Fitting a three-helix-face binder around a phenylalanine on serine acetyltransferase

The feature that stands out on this site is a phenylalanine, exposed on a target helix and ringed by other greasy side chains, with arginines and glutamates along the rim. The target is a bacterial serine acetyltransferase, an enzyme that starts the synthesis of cysteine from serine. The binder is a small helical protein of 68 residues. Everything here, structures and outcomes alike, comes from computation; no effect described below has been checked in the laboratory.

Target sequence: MTDIEATFDGDPAAADKEEIIFAYPGLFAIFVYRIAHELYLRQIPMIPRMMTEYAHSRTGIDIHPGAQIGPWFFIDHGTGIVIGETTVIGSHVKLYQGVTLGALSPRAGHASLPGKRHPTVCDYVTIYSGASILGGETVIGEHSVVGGNAFLTGSVADNTRVVISAPETVFKNAH
Starting binder: SFLRRLLSIDVSGLSPSQRRRVRDVARKFKELIKNMNEDQAKELFELLKKATTFDDMLDAVEEFIERN

Co-folded model of the target and the binder:
Amino acid sequence: MTDIEATFDGDPAAADKEEIIFAYPGLFAIFVYRIAHELYLRQIPMIPRMMTEYAHSRTGIDIHPGAQIGPWFFIDHGTGIVIGETTVIGSHVKLYQGVTLGALSPRAGHASLPGKRHPTVCDYVTIYSGASILGGETVIGEHSVVGGNAFLTGSVADNTRVVISAPETVFKNAH
Amino acid sequence: SFLRRLLSIDVSGLSPSQRRRVRDVARKFKELIKNMNEDQAKELFELLKKATTFDDMLDAVEEFIERN
């Protein structure tokens, strides 16, 4: 219920039938994830992963059944989203296409499978398209906004807007 | 909880009848999921694999509920 409401509330023009239809893959993926997560918590083998991979094949949205996602979760477009197994997401979070909530590579002194490997996204966070947020110790504070194509391996305080300055474009002879 | 998350599906993007349908499914499914075993999980997955739309997905879940 809250996931569908978040989808509608996240886009004031969502009453337009085309806008709602376009957001439909997000609802599909979230609904399948909600079921798979409950089966995952009951430790049913394989099936939760198969369900979310099925949804992934239909929508391009890859939500691991182990992720913990609060109510009012909104996905817009969604293609290319990856949400890893130990991700924690609060309430009223909005994600756009291509966002990765992922793990960092194991390093010397780190266990390859520690408990929390994926980031925490607090309440009322918006993460714009193509951003990558990595690491189990990475926390995106509540009410923050992560700009498109941001690359974060460290935490962001509450009420913070992360922006990426325009990168230098280099033109070279193809030959 | 699971039920609260599912029962909050009343976004205006769905028709009034679809919203009621989702709520009814969520209430019935809550009881089944508490005791779902691996064979039932396999059955649900096989039904979901046939879904191509949100309505198909609801049909699959409703069929699963009716059988179990």

That phenylalanine is the target's F31. In the starting model, the binder's L6, I9, F54, M57 and L58 all lie against it. To one side, the binder's F2, F29 and I33 cover the target's R34, I35, E38 and L39. To the other, the binder's helix 3 runs over the target's I47, M50 and M51 towards Y54. Each candidate below changed one or two binder residues in the working design, meaning the best design up to that point.

1. The first edit was E to Q at position 38, at the start of the binder's helix 3. The old glutamate rested against the target's P45, at the edge of the interface. The outcome of this edit for engagement of the target was predicted to be a loss, so the working design stayed as it was. The model could not place Q38 with any certainty. Glutamine is close to glutamate in size but carries no charge, so the negative charge may matter here, although no charged partner appears among the contacts.

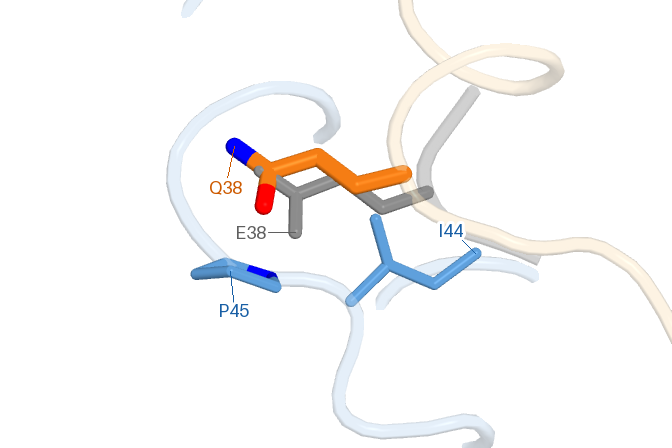
The E to Q edit at binder position 38, with the old side chain in gray, the new one in orange and the target's I44 and P45 in blue. Dashes in these pictures mark polar contacts in a single prediction; the text follows the consensus of the predictions, so the two can differ.

2. This candidate paired F to V at position 45 with K to Q at position 49, both on the binder's helix 3. F45 had covered the target's M50 and M51, while K49 lay along Y54. Following the two edits, the target was predicted to be bound worse than by the working design, and neither was kept. Neither new side chain settled into a reliable position. Valine is much smaller than phenylalanine and may leave the methionines poorly covered, but the pair cannot be separated.

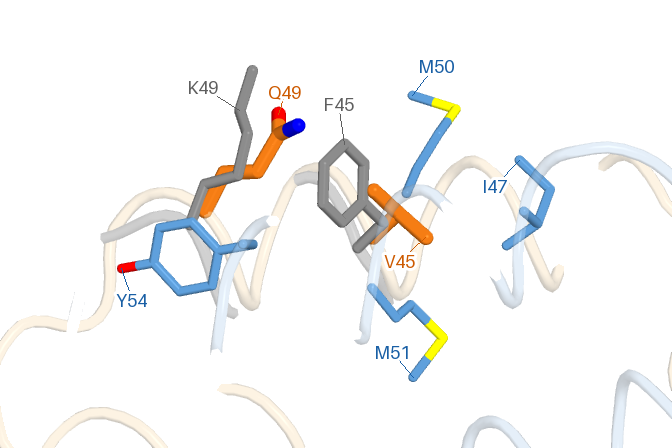
The F to V edit at binder position 45 and the K to Q edit at position 49, near the target's I47, M50, M51 and Y54.

3. Next came R to L at position 5 on helix 1, together with K to I at position 49. R5 had sat against the target's R34, placing two positive charges close together, and K49 again lay along Y54. It would seem, from the predictions, that this pair left affinity for the target higher, and both edits were carried into the working design. L5 still packed on R34 and now also met G70 and P71, while I49 kept its contact with Y54 and added a hydrogen bond from its backbone to that residue. Removing the clash of like charges is a plausible part of the gain, though how much each edit gave is unknown.

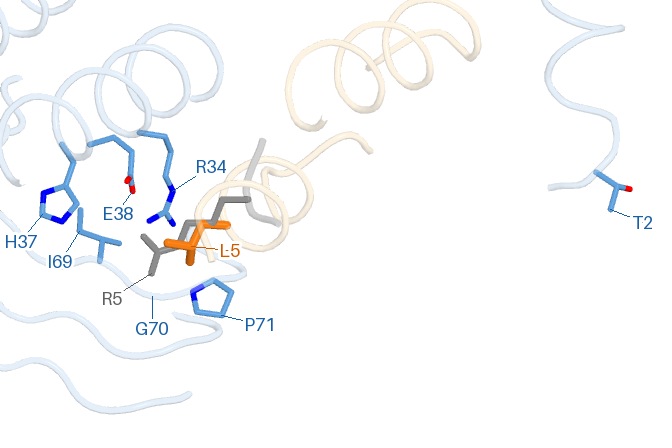
The R to L edit at binder position 5, beside the target's R34, G70 and P71.

4. The edit here was F to H at position 2, near the start of helix 1. The phenylalanine had lain across the target's R34, I35 and E38. Introduced into the binder, histidine gave a predicted affinity that was compromised, and F2 was retained. The modelled pose shifted: H2 kept no lasting hold on the target, and L6 came away from F31, while V11 and R19 picked up contacts with the target's F8, and A41 with L39. Histidine is smaller and more polar than phenylalanine, which probably makes it a weaker anchor on this patch.

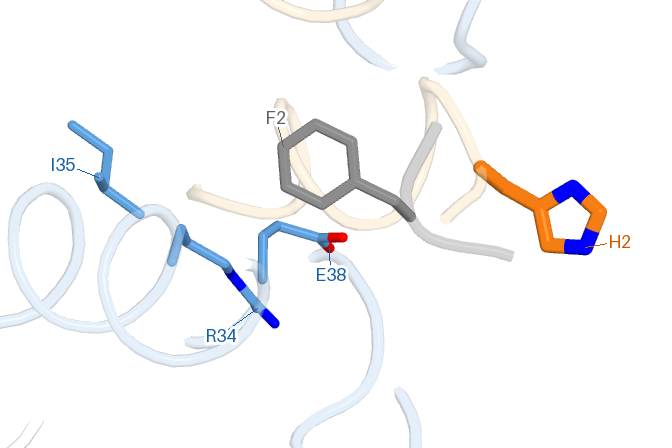
The F to H edit at binder position 2, with the target's R34, I35 and E38.

5. This candidate carried M to L at position 57 on helix 4, where the methionine had packed on the target's F28 and F31. When leucine was introduced into the working design, binding to the target was predicted to be greatly improved, and L57 was carried forward. It kept both phenylalanines and added V32. Elsewhere, the binder's L44 and L48 now reached M51, and the backbone of M36 formed a hydrogen bond to R42. A compact, branched side chain may simply fit this greasy pocket better, though the contacts alone hardly account for so large a gain.

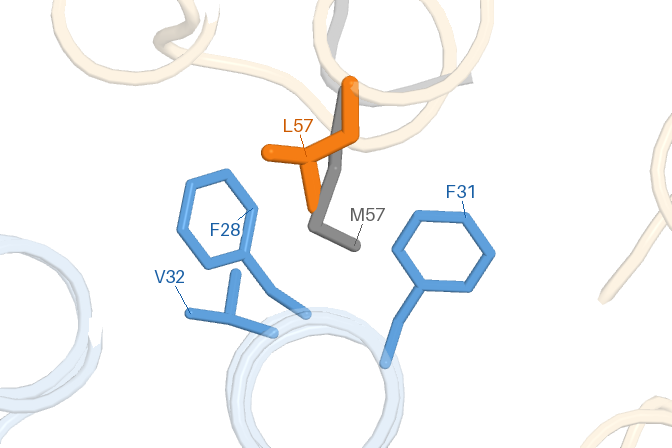
The M to L edit at binder position 57, facing the target's F28, F31 and V32.

6. Two edits came together: M to I at position 36, in the loop before helix 3, and L to M at position 48 on that helix. M36 had packed on the target's L39 and bonded to R42 through its backbone; L48 had packed on M51. The outcome of the pair for engagement of the target was predicted to be no real change, and the working design was left alone. I36 held L39 but lost the bond to R42, while M48 reached V32 as well as M51 and made a backbone hydrogen bond to Y54, replacing the one from I49. These are swaps between greasy side chains, which may be why little moved.

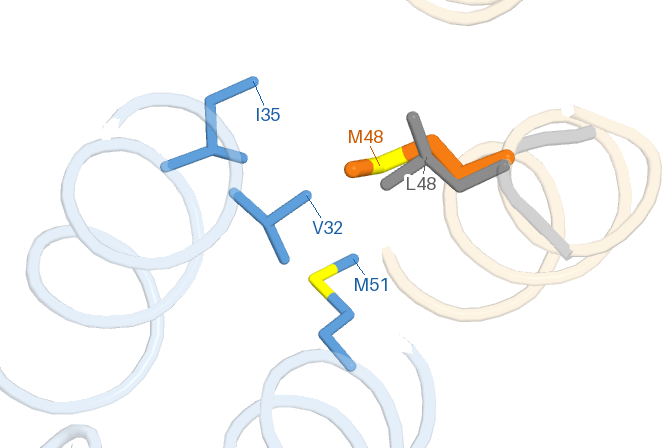
The L to M edit at binder position 48, near the target's V32, I35 and M51.

7. Here M to I at position 36 stood alone, again replacing a methionine that touched the target's L39 and bonded to R42 through its backbone. Following this edit, the target was predicted to be bound about as well as by the working design, which did not change. I36 still packed on L39. The backbone bonds to R42 from M36 and K34 were gone, but I33 now packed on that arginine. The contact with L39 needs only a greasy side chain, it appears, and the backbone bonds seem to count for little.

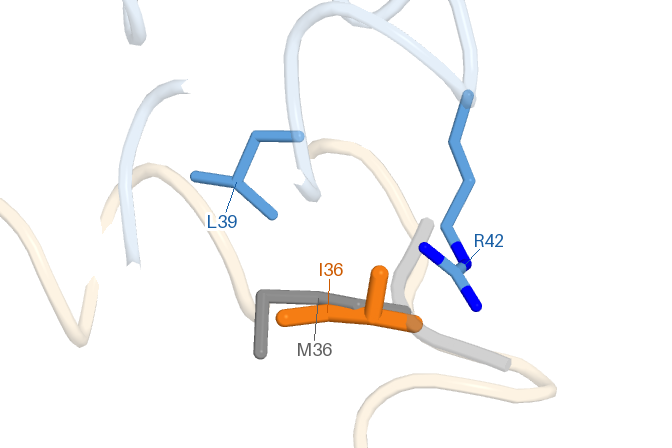
The M to I edit at binder position 36, with the target's L39 and R42.

8. This candidate joined I to M at position 9, in the loop after helix 1, with T to S at position 53, just before helix 4. I9 had packed on the target's I30 and F31; T53 made only marginal contact with Y24 and F28. It would seem that the pair left predicted affinity for the target where it was, and neither edit was adopted. M9 kept both partners and extended to L27, while S53 grazed F28 alone. Both edits preserved the general character of the side chain, which fits the flat result.

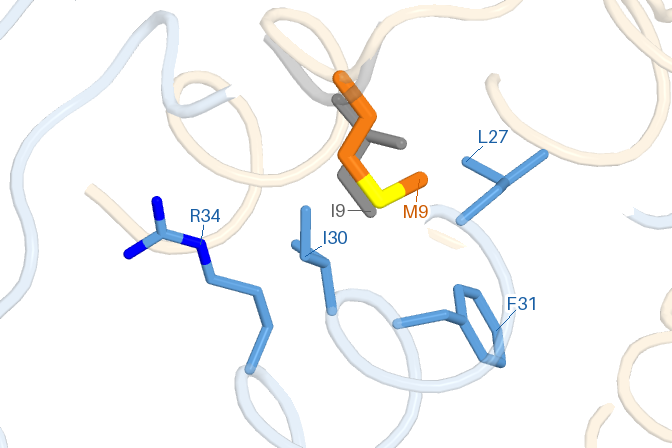
The I to M edit at binder position 9, near the target's L27, I30 and F31.

9. The edits were E to K at position 38 and L to M at position 48, both on helix 3. E38 had rested on the target's P45, and L48 on M51. Introduced together, they gave a predicted affinity that was compromised, so neither was kept. K38 still lay against P45, and M48 touched V32 and M51, but the backbone bond from M36 to R42 disappeared. Since L to M at position 48 had already appeared in a candidate that held level, the reversed charge at position 38 is the likelier culprit, though not a proven one.

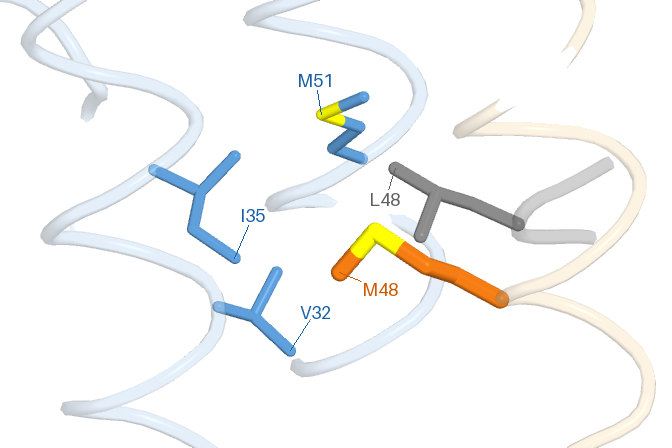
The L to M edit at binder position 48, shown with the target's V32, I35 and M51.

10. At position 54, the first turn of helix 4, the edit was F to Q. The phenylalanine had packed among the target's Y24, L27 and F31. When glutamine was introduced into the working design, binding to the target was predicted to be severely weakened, and F54 stayed. Q54 still touched L27 and F31, and it gained F22, including a hydrogen bond between the two backbones, but Y24 was lost. Contacts from F2 to I35 and from L6 to R34 went too. A polar chain with no ring seems a poor substitute in so aromatic a setting.

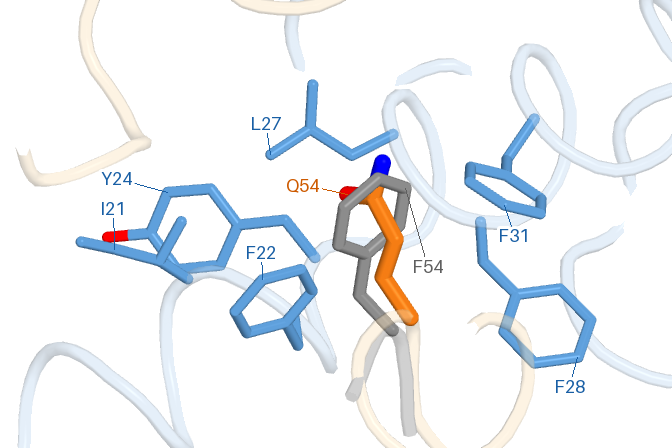
The F to Q edit at binder position 54, among the target's F22, Y24, L27 and F31.

11. This time I to M at position 9 was combined with L to I at position 14, in the loop leading to helix 2. I9 had packed on the target's I30 and F31, and L14 on L27. The outcome of the pair for engagement of the target was predicted to be no change worth noting, and the working design stood. M9 again took in L27 along with its old partners, while I14 drew back from L27 to a glancing touch. One greasy contact may have made up for the other.

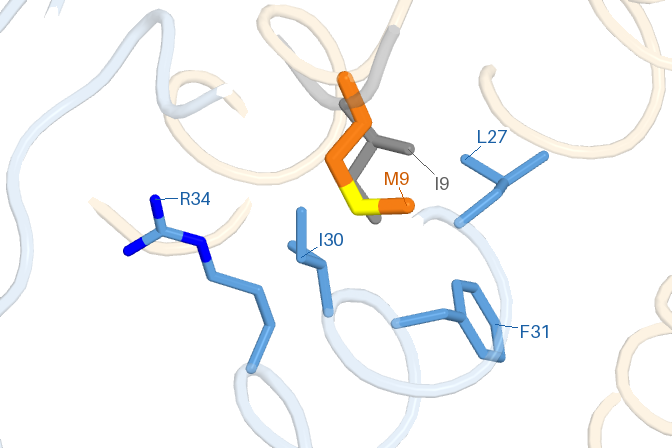
The I to M edit at binder position 9, with the target's L27, I30 and F31.

12. The edit was L to F at position 57 on helix 4, where the leucine had packed on the target's F28, F31 and V32. Following it, the target was predicted to be bound far worse than by the working design, and L57 remained. F57 touched the same three residues, and the backbone of A51 gained a bond to R58. Yet L44 and L48 let go of M51, and I49 lost its backbone bond to Y54. The larger ring may be too bulky for this spot, disturbing the neighbouring helix.

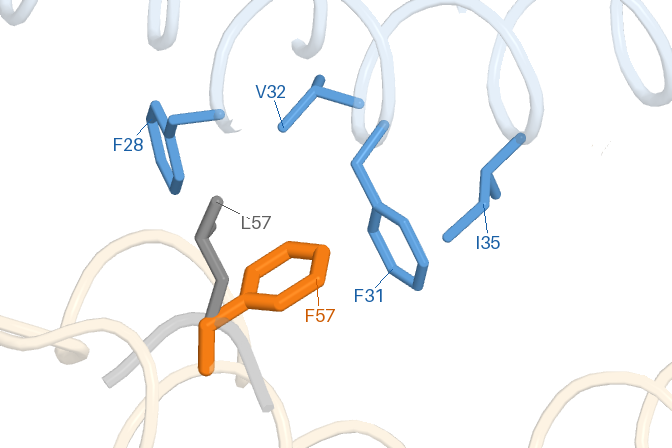
The L to F edit at binder position 57, facing the target's F28, F31 and V32.

13. Two enlargements came together: L to F at position 5 on helix 1 and A to M at position 41 on helix 3. L5 had packed on the target's R34, G70 and P71, and A41 on I44 and I47. It would seem that the pair left predicted affinity for the target much lower, and both were dropped. The model gave no dependable placement for either side chain. Crowding is a reasonable suspicion, but which edit did the harm is unclear.

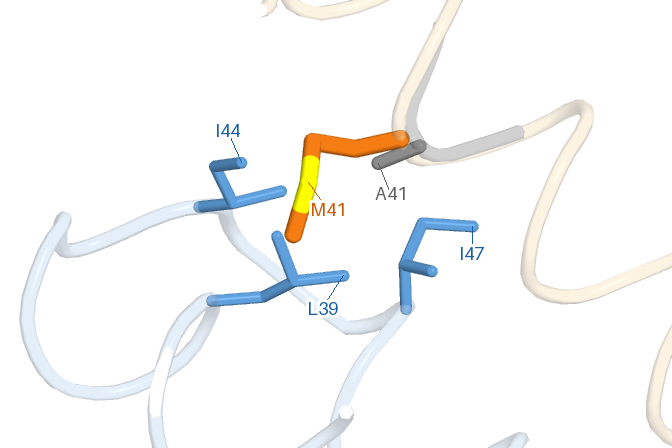
The A to M edit at binder position 41, laid onto the earlier design's pose beside the target's L39, I44 and I47.

14. The edits were F to M at position 45 on helix 3 and L to T at position 58 on helix 4. F45 had covered the target's M50 and M51, and L58 had packed on F31. Introduced into the binder, they gave a predicted affinity that was badly compromised, and the working design was unchanged. M45 held both methionines and added I47, but T58 had no lasting contact. Threonine is smaller and more polar than leucine, so the lost cover over F31 may be to blame; the loss of the ring at position 45 cannot be excluded.

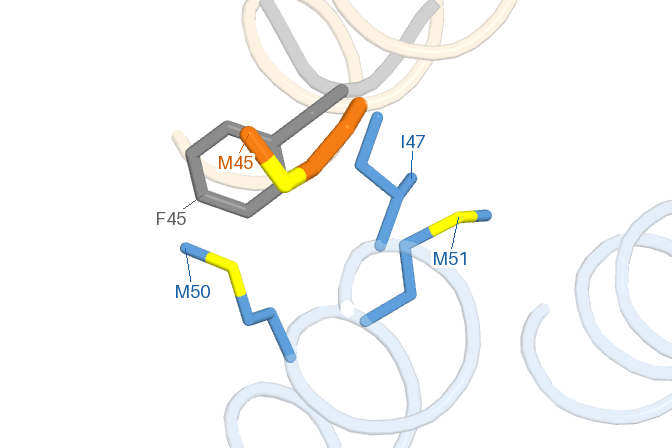
The F to M edit at binder position 45, over the target's I47, M50 and M51.

15. Here F to H at position 29, on helix 2, stood alone. The phenylalanine had packed on the target's I35. When histidine was introduced into the working design, binding to the target was predicted to be drastically weakened, and F29 was kept. H29 found no trustworthy position in the model. Histidine is the more polar ring, a poor match for isoleucine, though a single contact hardly explains a fall of this size.

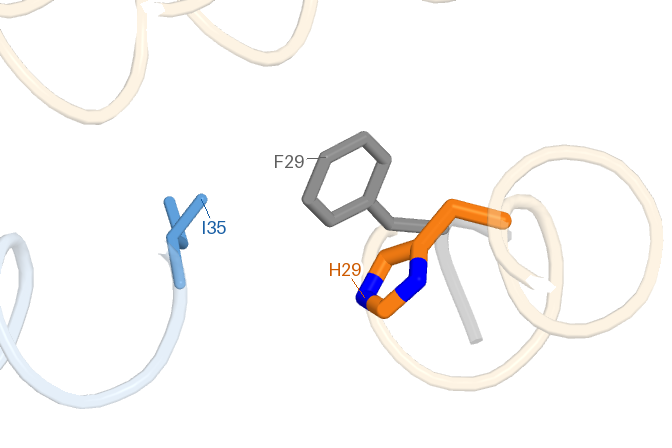
The F to H edit at binder position 29, laid onto the earlier design's pose near the target's I35.

16. This candidate combined G to S at position 13, in the loop after helix 1, with F to S at position 45. G13 had only skimmed the target's I20, while F45 packed on M50 and M51. The outcome of the two edits for engagement of the target was predicted to be a heavy loss, and neither was adopted. Both serines were left without a clear placement. A small polar side chain offers little to two methionines, so the edit at position 45 is a natural suspect, but the change at the glycine might also have contributed.

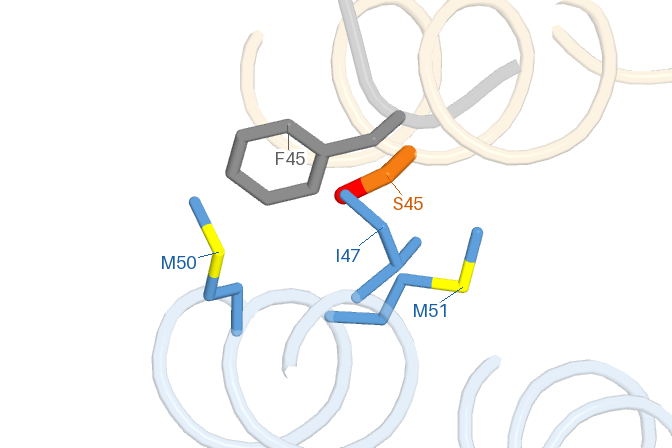
The F to S edit at binder position 45, laid onto the earlier design's pose by the target's I47, M50 and M51.

17. The edits were F to N at position 29 on helix 2 and K to M at position 50 near the end of helix 3. F29 had packed on the target's I35; K50 had brushed Y54. Following the pair, the target was predicted to be bound far worse than by the working design, which again stayed put. N29 held no stable contact, M50 still only brushed Y54, and S8 gained a backbone-to-backbone hydrogen bond with W72. Asparagine is small and polar, so the loss of greasy cover over I35 is the likelier cause.

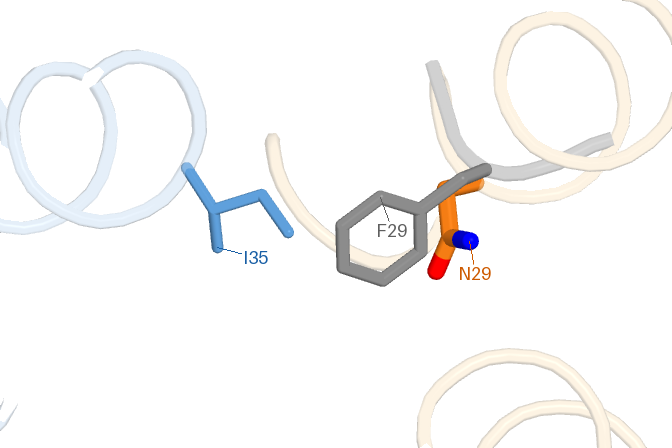
The F to N edit at binder position 29, near the target's I35.

18. The edit was F to L at position 54 on helix 4, where the phenylalanine had packed on the target's Y24, L27 and F31. It would seem that leucine left predicted affinity for the target much lower, and it was not kept. L54 reached F31 only, giving up Y24 and L27. Leucine is greasy but smaller and has no ring, so hydrophobic character alone does not appear to be enough here.

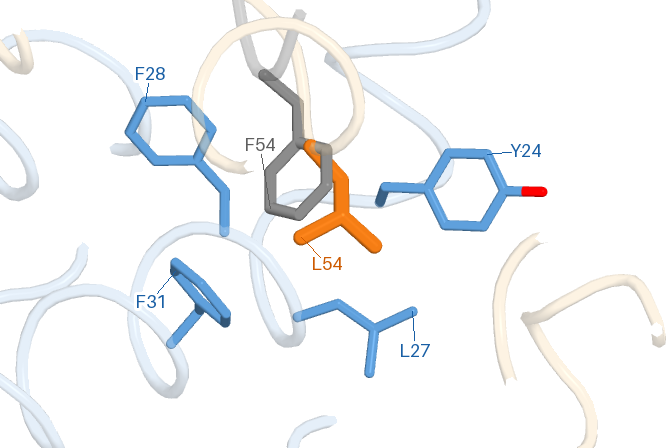
The F to L edit at binder position 54, with the target's Y24, L27 and F31.

The overall best was therefore the design carrying R to L at position 5, K to I at position 49 and M to L at position 57, predicted to bind far better than the starting binder.

Final binder: SFLRLLLSIDVSGLSPSQRRRVRDVARKFKELIKNMNEDQAKELFELLIKATTFDDLLDAVEEFIERN

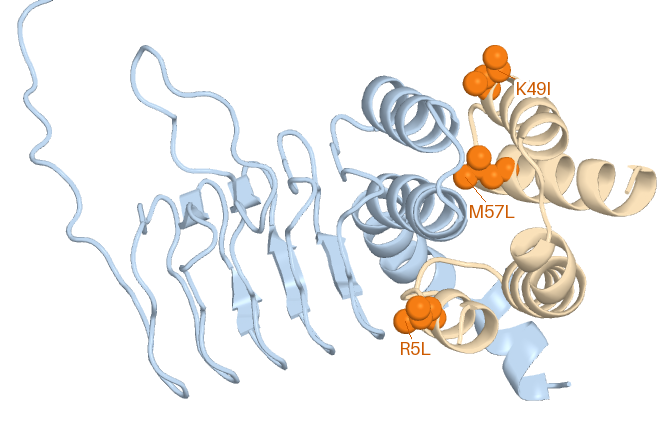
The whole final complex, with the target in pale blue, the binder in pale orange and the side chains that differ from the start as orange spheres.

What the predictions favor for this target is a closely fitted greasy face. Around the target's F31, position 54 wants phenylalanine, since both glutamine and leucine fell far short. Position 57 wants leucine, ahead of methionine and of the bulkier phenylalanine. Over the target's R34 and I35, phenylalanine is favored at position 2 over histidine, and at position 29 over histidine and, in a paired test, asparagine. Position 45, over M50 and M51, also seems to want phenylalanine, though valine, methionine and serine there were each tested beside another edit.

Leucine at position 5 and isoleucine at position 49 look favorable as a pair; their separate shares are unknown. Glutamate suits position 38 better than glutamine and probably better than lysine. Positions 9 and 36 are more forgiving, accepting either isoleucine or methionine, and position 48 appears to accept methionine in place of leucine. The things to avoid are polar replacements under the greasy core, a positive charge facing the target's R34, and added bulk where the fit is already close.